Mutating a nanobody against a DUF2922 protein

The target is the DUF2922 domain-containing protein from Negativicoccus succinicivorans.

Target sequence: MKTLQMIFTAGSTTGTLSLREPKDGLTLAAVQAVAQKIATDGVFADVNGKYSEFVKAQMIERTVTELA

Starting nanobody, numbered sequentially rather than by an antibody scheme: QVQLVESGGGLVQAGGSLRLSCAASGSSFYILGVGWYRQAPGKERELVAAIDAGGSTDYADSVKGRFTISRDNAKNTVYLQMNSLKPEDTAVYYCNFEVLEIRGRSLEEYDYWGKGTPVTVSS

All structures and binding outcomes here come from computation, not from experimental measurement.

Round 1 puts S106E into CDR3 of the starting nanobody and is predicted to impair binding severely. The serine only grazes target S18, yet with glutamate the binder cannot be placed reliably on the target. So light a contact does not explain the loss. The starting design remains the current lead.

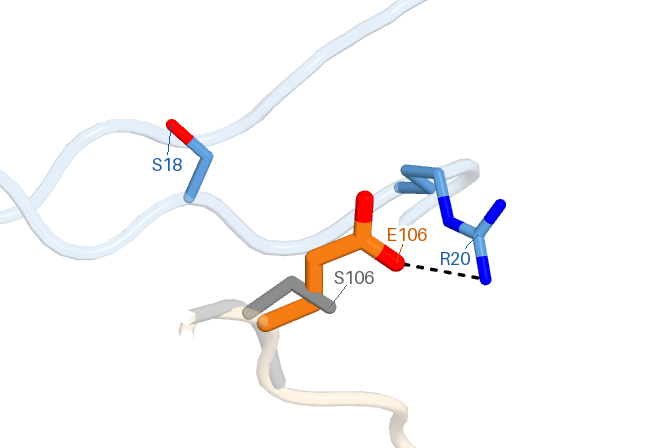
Binder mutation S106E is shown with target S18 and R20, with the old side chain gray, the new one orange and target residues blue. The close-ups each come from a single predicted structure, whose polar contacts are dashed; the description keeps to bonds found in a majority of the models.

Round 2 tries A53V+D111Q, which is predicted to impair binding. In CDR2, valine extends the alanine's contact with target helix residue A30 to A33. In CDR3, neutral glutamine gives up the aspartate's salt bridge to target K23. Binder R105 gains bonds to target S18 and D46, but packing is lost elsewhere. The missing K23 bridge may matter, though neither mutation is tested alone.

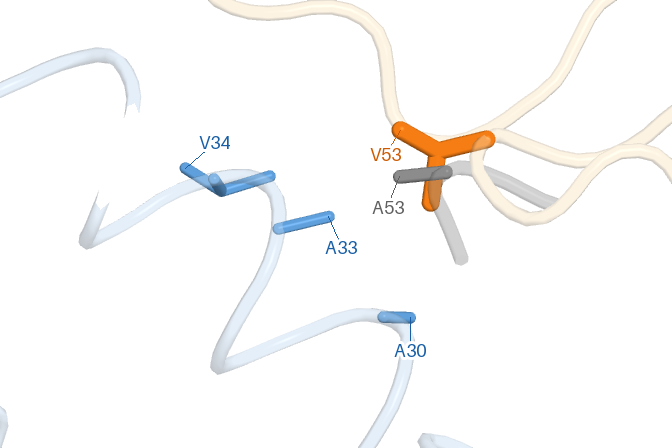
Binder mutation A53V is shown with target A30, A33 and V34.

In round 3, G54L in CDR2 is predicted to impair binding. Glycine skims the target helix, whereas leucine rests against its A29 and A33. Meanwhile, binder D52 loses its packing with target A30, as does binder L100 with target L19. The bulky side chain may gain local contact at the expense of the wider fit.

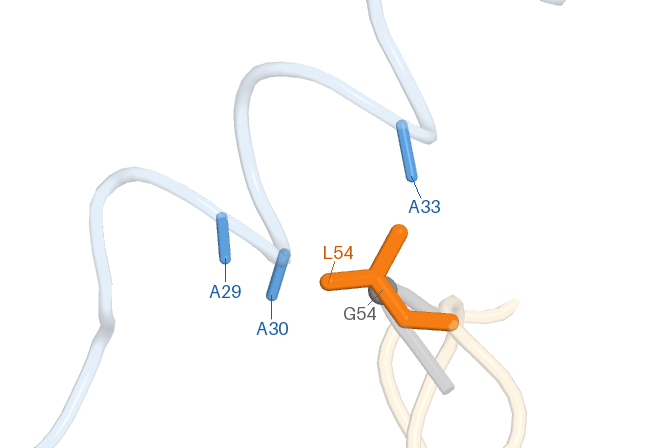
Binder mutation G54L is shown with target A29, A30 and A33.

D52A+L100G, in round 4, is predicted to impair binding greatly. In the current lead, D52 of CDR2 lies against target A30, and L100 of CDR3 against target strand residue L19. Trimming both leaves no dependable model of the complex. Lost packing is a plausible cause, but the two effects cannot be separated.

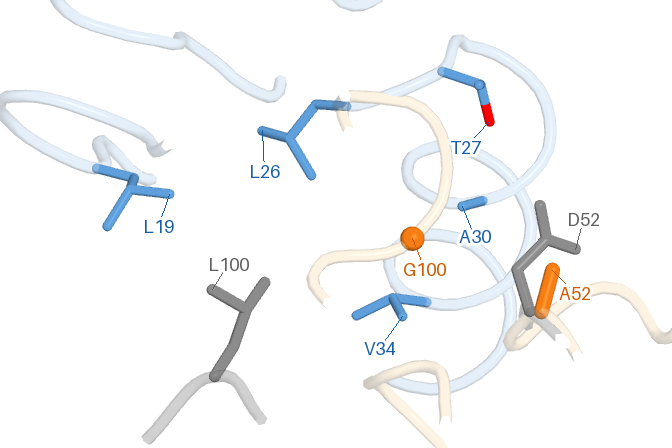
Binder variant D52A+L100G is laid onto the earlier pose, with target L19, L26, T27, A30 and V34.

Round 5 makes Y30R in CDR1 and is predicted to impair binding sharply. The tyrosine lies across V34, K37 and I38 of the target helix and hydrogen-bonds to its D41. With arginine, no convincing bound arrangement emerges. A flexible, charged side chain probably cannot replace a flat ring on this largely nonpolar patch, even with an aspartate nearby.

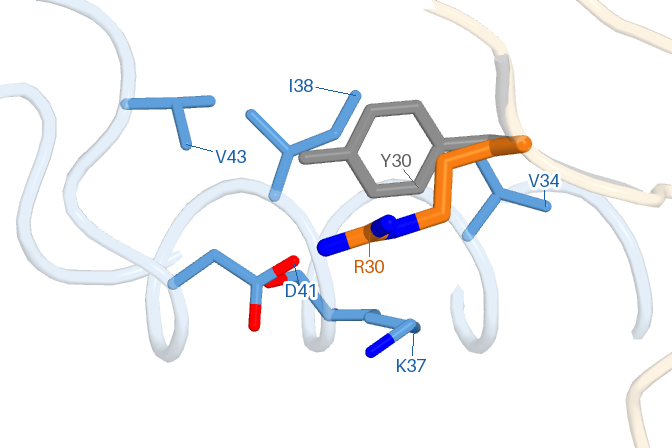
Binder variant Y30R is laid onto the earlier pose, with target V34, K37, I38, D41 and V43.

Round 6 tries G54A+S106I, which is predicted to improve binding. Alanine firms up the glycine's glancing contact with target A29, while isoleucine brushes target R20 as well as S18. Further off, binder Y30 gains target V43, binder I102 gains target I38, and binder R105 forms a backbone hydrogen bond with target S18. The pair may help the loops settle, though neither mutation can take sole credit. Both are carried forward in the new current lead.

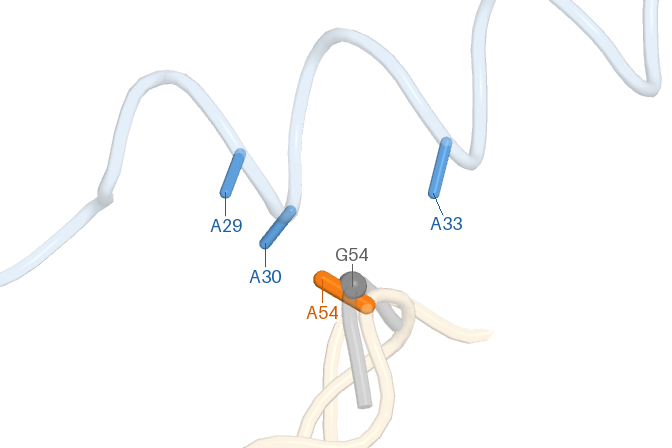
Binder mutation G54A is shown with target A29, A30 and A33.

In round 7, R105H in CDR3 is predicted to improve binding. Like the arginine, histidine pairs its backbone with target S18, leans on target F44 and hydrogen-bonds to target Y51. The salt bridge and packing with target D46 give way to a hydrogen bond. A compact polar ring may fit this target loop better than a long charged chain. H105 joins A54 and I106 in the current lead.

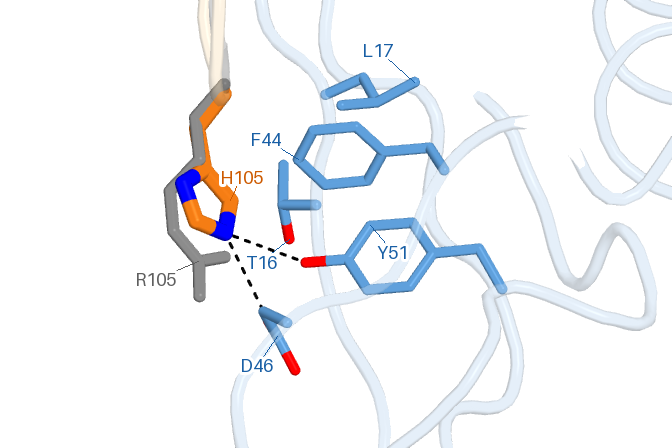
Binder mutation R105H is shown with target T16, L17, F44, D46 and Y51.

A53S+H105G, in round 8, is predicted to impair binding severely. Serine trades the alanine's packing for a hydrogen bond to the backbone of target A30. Glycine loses the histidine's bonds to target S18, D46 and Y51 and only grazes F44. Binder Y30, I102 and L107 also shed contacts. Removing the ring looks the likelier cause, although the serine may contribute.

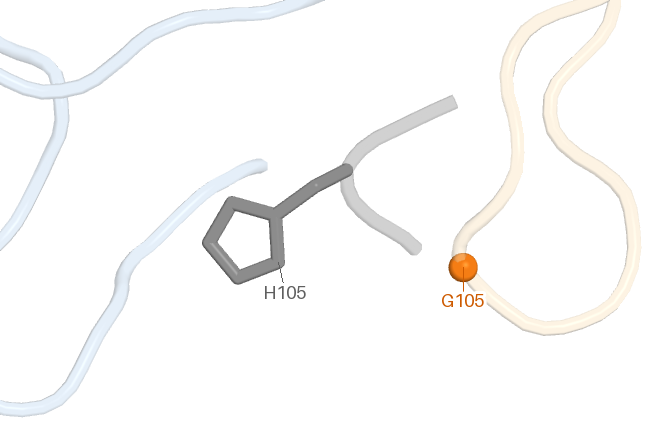
Binder mutation H105G is shown with the old binder laid onto the new pose and no target residue close enough to draw.

Round 9 brings L100A+D111E, which is predicted to impair binding greatly. Alanine hardly reaches target L19, where leucine fitted closely, and binder Y30, L32 and I102 lose nonpolar contacts. Glutamate preserves the salt bridge to target K23, which binder E98 now joins. This suggests that extra charge pairing cannot make up for lost hydrophobic packing.

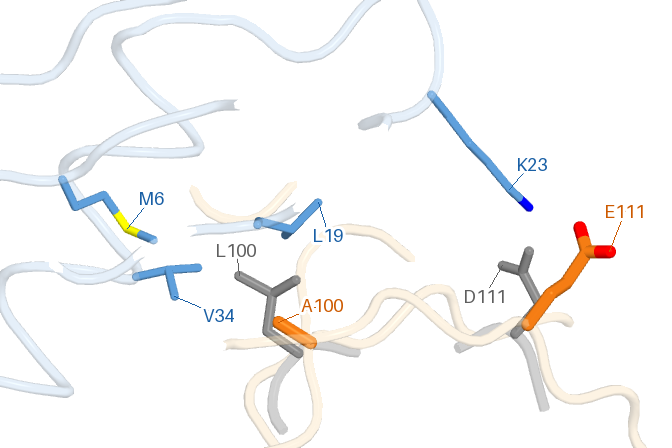
Binder mutations L100A+D111E are shown with target M6, L19, K23 and V34.

Round 10 makes I106E and is predicted to impair binding. Both side chains touch the target strand only lightly, around S18 and R20, and glutamate forms no salt bridge with that arginine. Next door, binder H105 loses its hydrogen bonds to target S18 and D46. Binder position 106 may therefore act through the shape of CDR3.

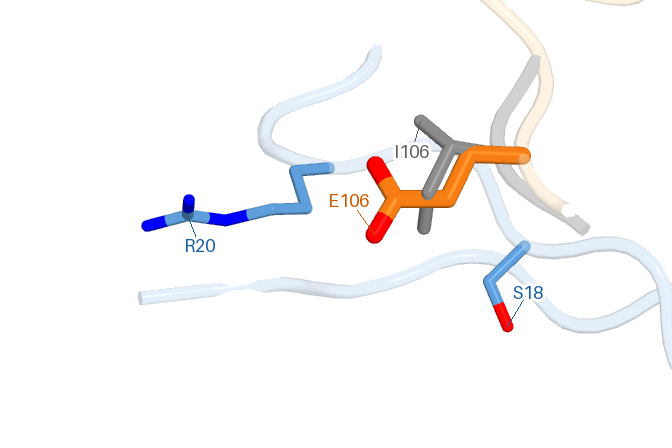
Binder mutation I106E is shown with target S18 and R20.

In round 11, L100E is predicted to impair binding sharply. Glutamate still lies against target L19, as leucine did, although binder I102 loses target I38. The likely cost is burying a charge among nonpolar groups that cannot replace the water around it. A contact can persist while its chemistry becomes unfavorable.

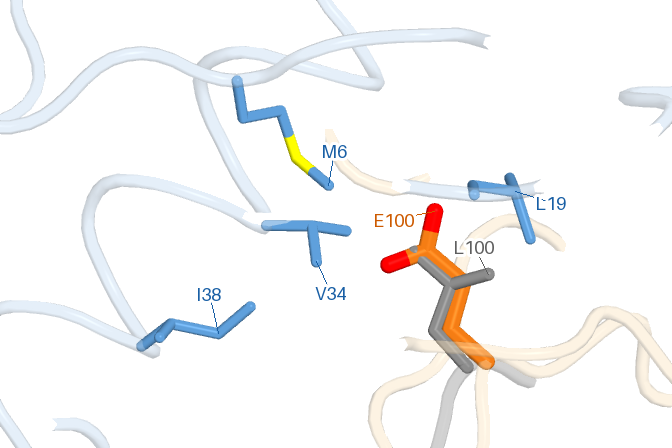
Binder mutation L100E is shown with target M6, L19, V34 and I38.

Round 12 tries S56A in CDR2, which is predicted to leave binding about the same. Neither residue makes lasting contact with the target, so the hydroxyl appears dispensable. Binder H105 picks up packing against target D46 without clear benefit, and the current lead keeps its serine.

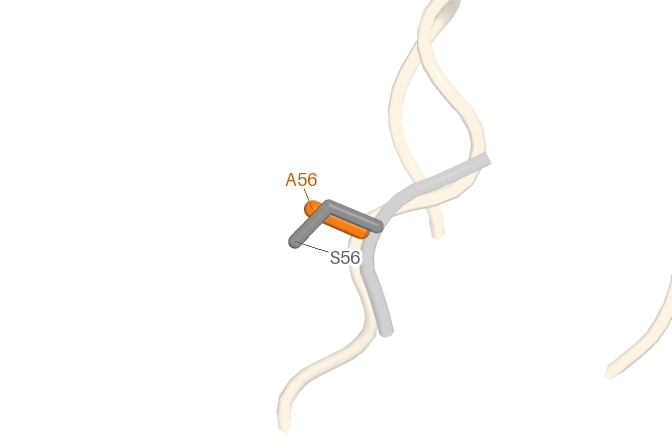
Binder mutation S56A is shown with no target residue close enough to draw.

L107I+D111Y, in round 13, is predicted to impair binding severely. The CDR3 leucine covers target M6, L17, S18 and L19 and makes a backbone hydrogen bond with S18. Isoleucine, which branches closer to the backbone, keeps only M6 and L17. Tyrosine drops the salt bridge to target K23, though binder E98 supplies one, and binder H105 loses its bond to target D46. Disturbed strand pairing is a plausible cause, but either mutation could contribute.

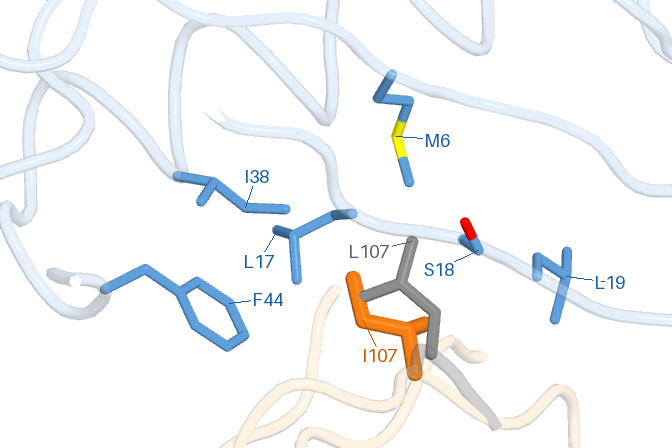
Binder mutation L107I is shown with target M6, L17, S18, L19, I38 and F44.

Round 14 makes H105Y and is predicted to impair binding. Tyrosine retains the backbone bond to target S18 and the contact with F44, and it presses against D46. However, the histidine's hydrogen bonds to target D46 and Y51 disappear. A ring alone seems insufficient without suitably placed polar atoms.

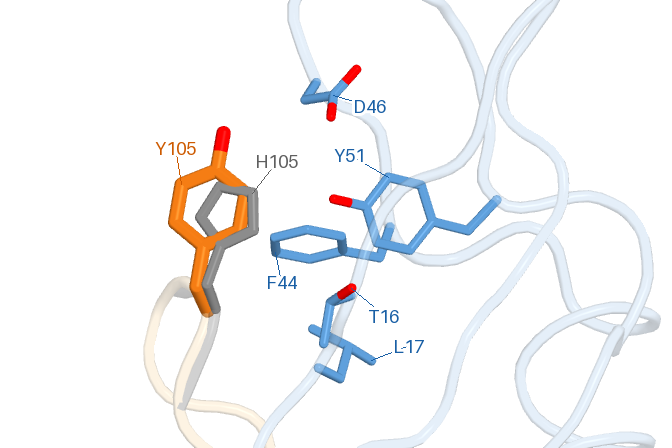
Binder mutation H105Y is shown with target T16, L17, F44, D46 and Y51.

In round 15, I102Y in CDR3 is predicted to leave binding essentially unchanged. Isoleucine spans target I38 and F44, while tyrosine keeps only F44. Binder H105 exchanges its bonds to target S18 and D46 for contact with L17 and a bond to the A45 backbone, and binder Y30 loses target V43. The gains and losses may cancel, and the current lead retains I102.

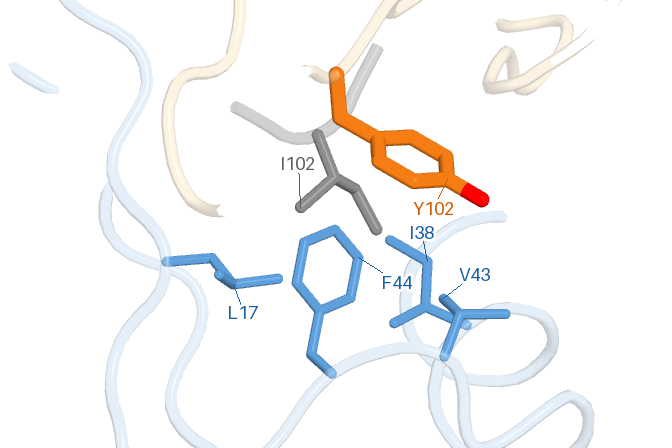
Binder mutation I102Y is shown with target L17, I38, V43 and F44.

Round 16 brings G104R in CDR3, which is predicted to impair binding greatly. Arginine, like glycine, merely skims target L17 and F44. Binder Y30 loses target V43, and binder H105 loses its bond to target D46. These modest changes do not fully explain the drop; the loop may need a backbone shape that glycine adopts more easily.

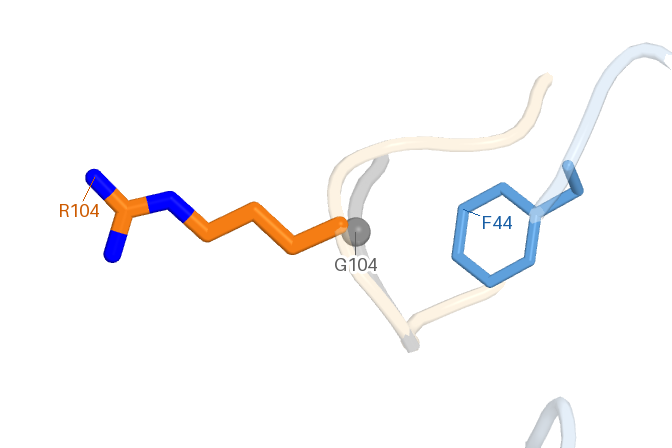
Binder mutation G104R is shown with target F44.

I106T, in round 17, is predicted to impair binding. Threonine keeps the faint contact with target S18 but not with R20, and binder Y30 loses its packing against target D41. Since threonine and isoleucine both branch near the backbone, the preference may lie in isoleucine's size or nonpolar character.

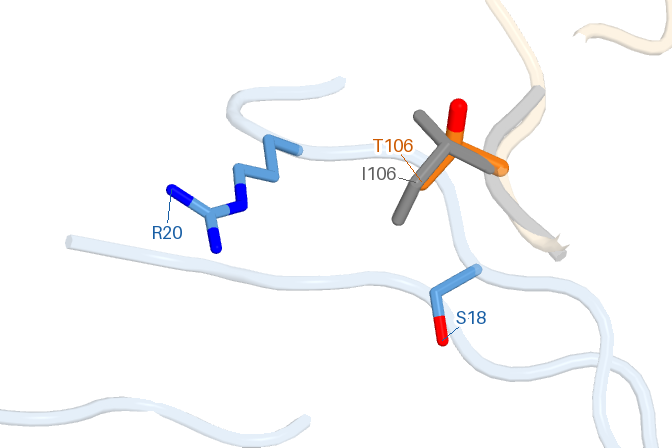
Binder mutation I106T is shown with target S18 and R20.

Round 18 tries A53S+H105S, which is predicted to impair binding severely. Neither serine engages the target consistently, so the alanine's contact with target A30 and the histidine's network around target F44 both vanish. The binder shifts, and its D52 and E109 also lose packing. The result fits an anchoring role for H105, although A53S again prevents a clean attribution.

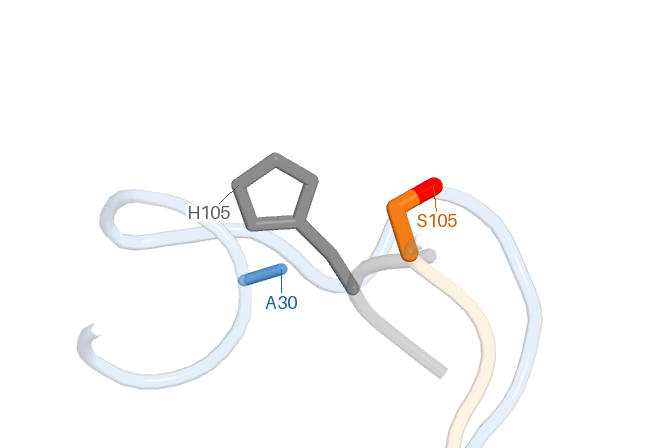
Binder mutation H105S is shown with target A30, with the old binder laid onto the new pose.

The best design overall is the lead from round 7, carrying G54A+R105H+S106I. It is predicted to bind far better than the start, with moderate confidence in the modelled interface.

Final nanobody: QVQLVESGGGLVQAGGSLRLSCAASGSSFYILGVGWYRQAPGKERELVAAIDAAGSTDYADSVKGRFTISRDNAKNTVYLQMNSLKPEDTAVYYCNFEVLEIRGHILEEYDYWGKGTPVTVSS

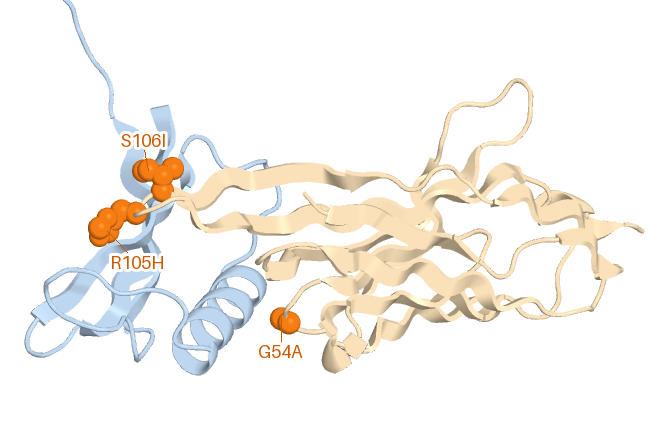
The whole final complex is shown with the target pale blue, the binder pale orange and side chains that differ from the start as orange spheres.

The predictions favor a binder that covers the nonpolar surfaces of this target's helix and strand while making specific polar contacts with its loops. Along the helix, they favor tyrosine at binder position 30, spanning target V34, K37 and I38 and bonding to D41. Binder L32 adds contact with target L26 and V34, and the short binder residues D52, A53 and A54 sit against target A29 and A30.

Along the strand, they favor leucines at binder positions 100 and 107, with the backbones of binder H105 and L107 bonded to target S18. Histidine is the best residue tried at 105, where it also engages target F44, D46 and Y51, and it is best flanked by glycine and isoleucine. The acidic binder residues E109 and D111 meet target K23. Alanine at binder position 56 and tyrosine at 102 are tolerated without gain.

On the binder, the predictions disfavor arginine at 30 or 104, glutamate at 100 or 106, threonine at 106, leucine at 54 and tyrosine at 105. With less certainty, because the mutations come in pairs, they also argue against shrinking 100 or 105, replacing A53 or L107, and removing the negative charge at 111.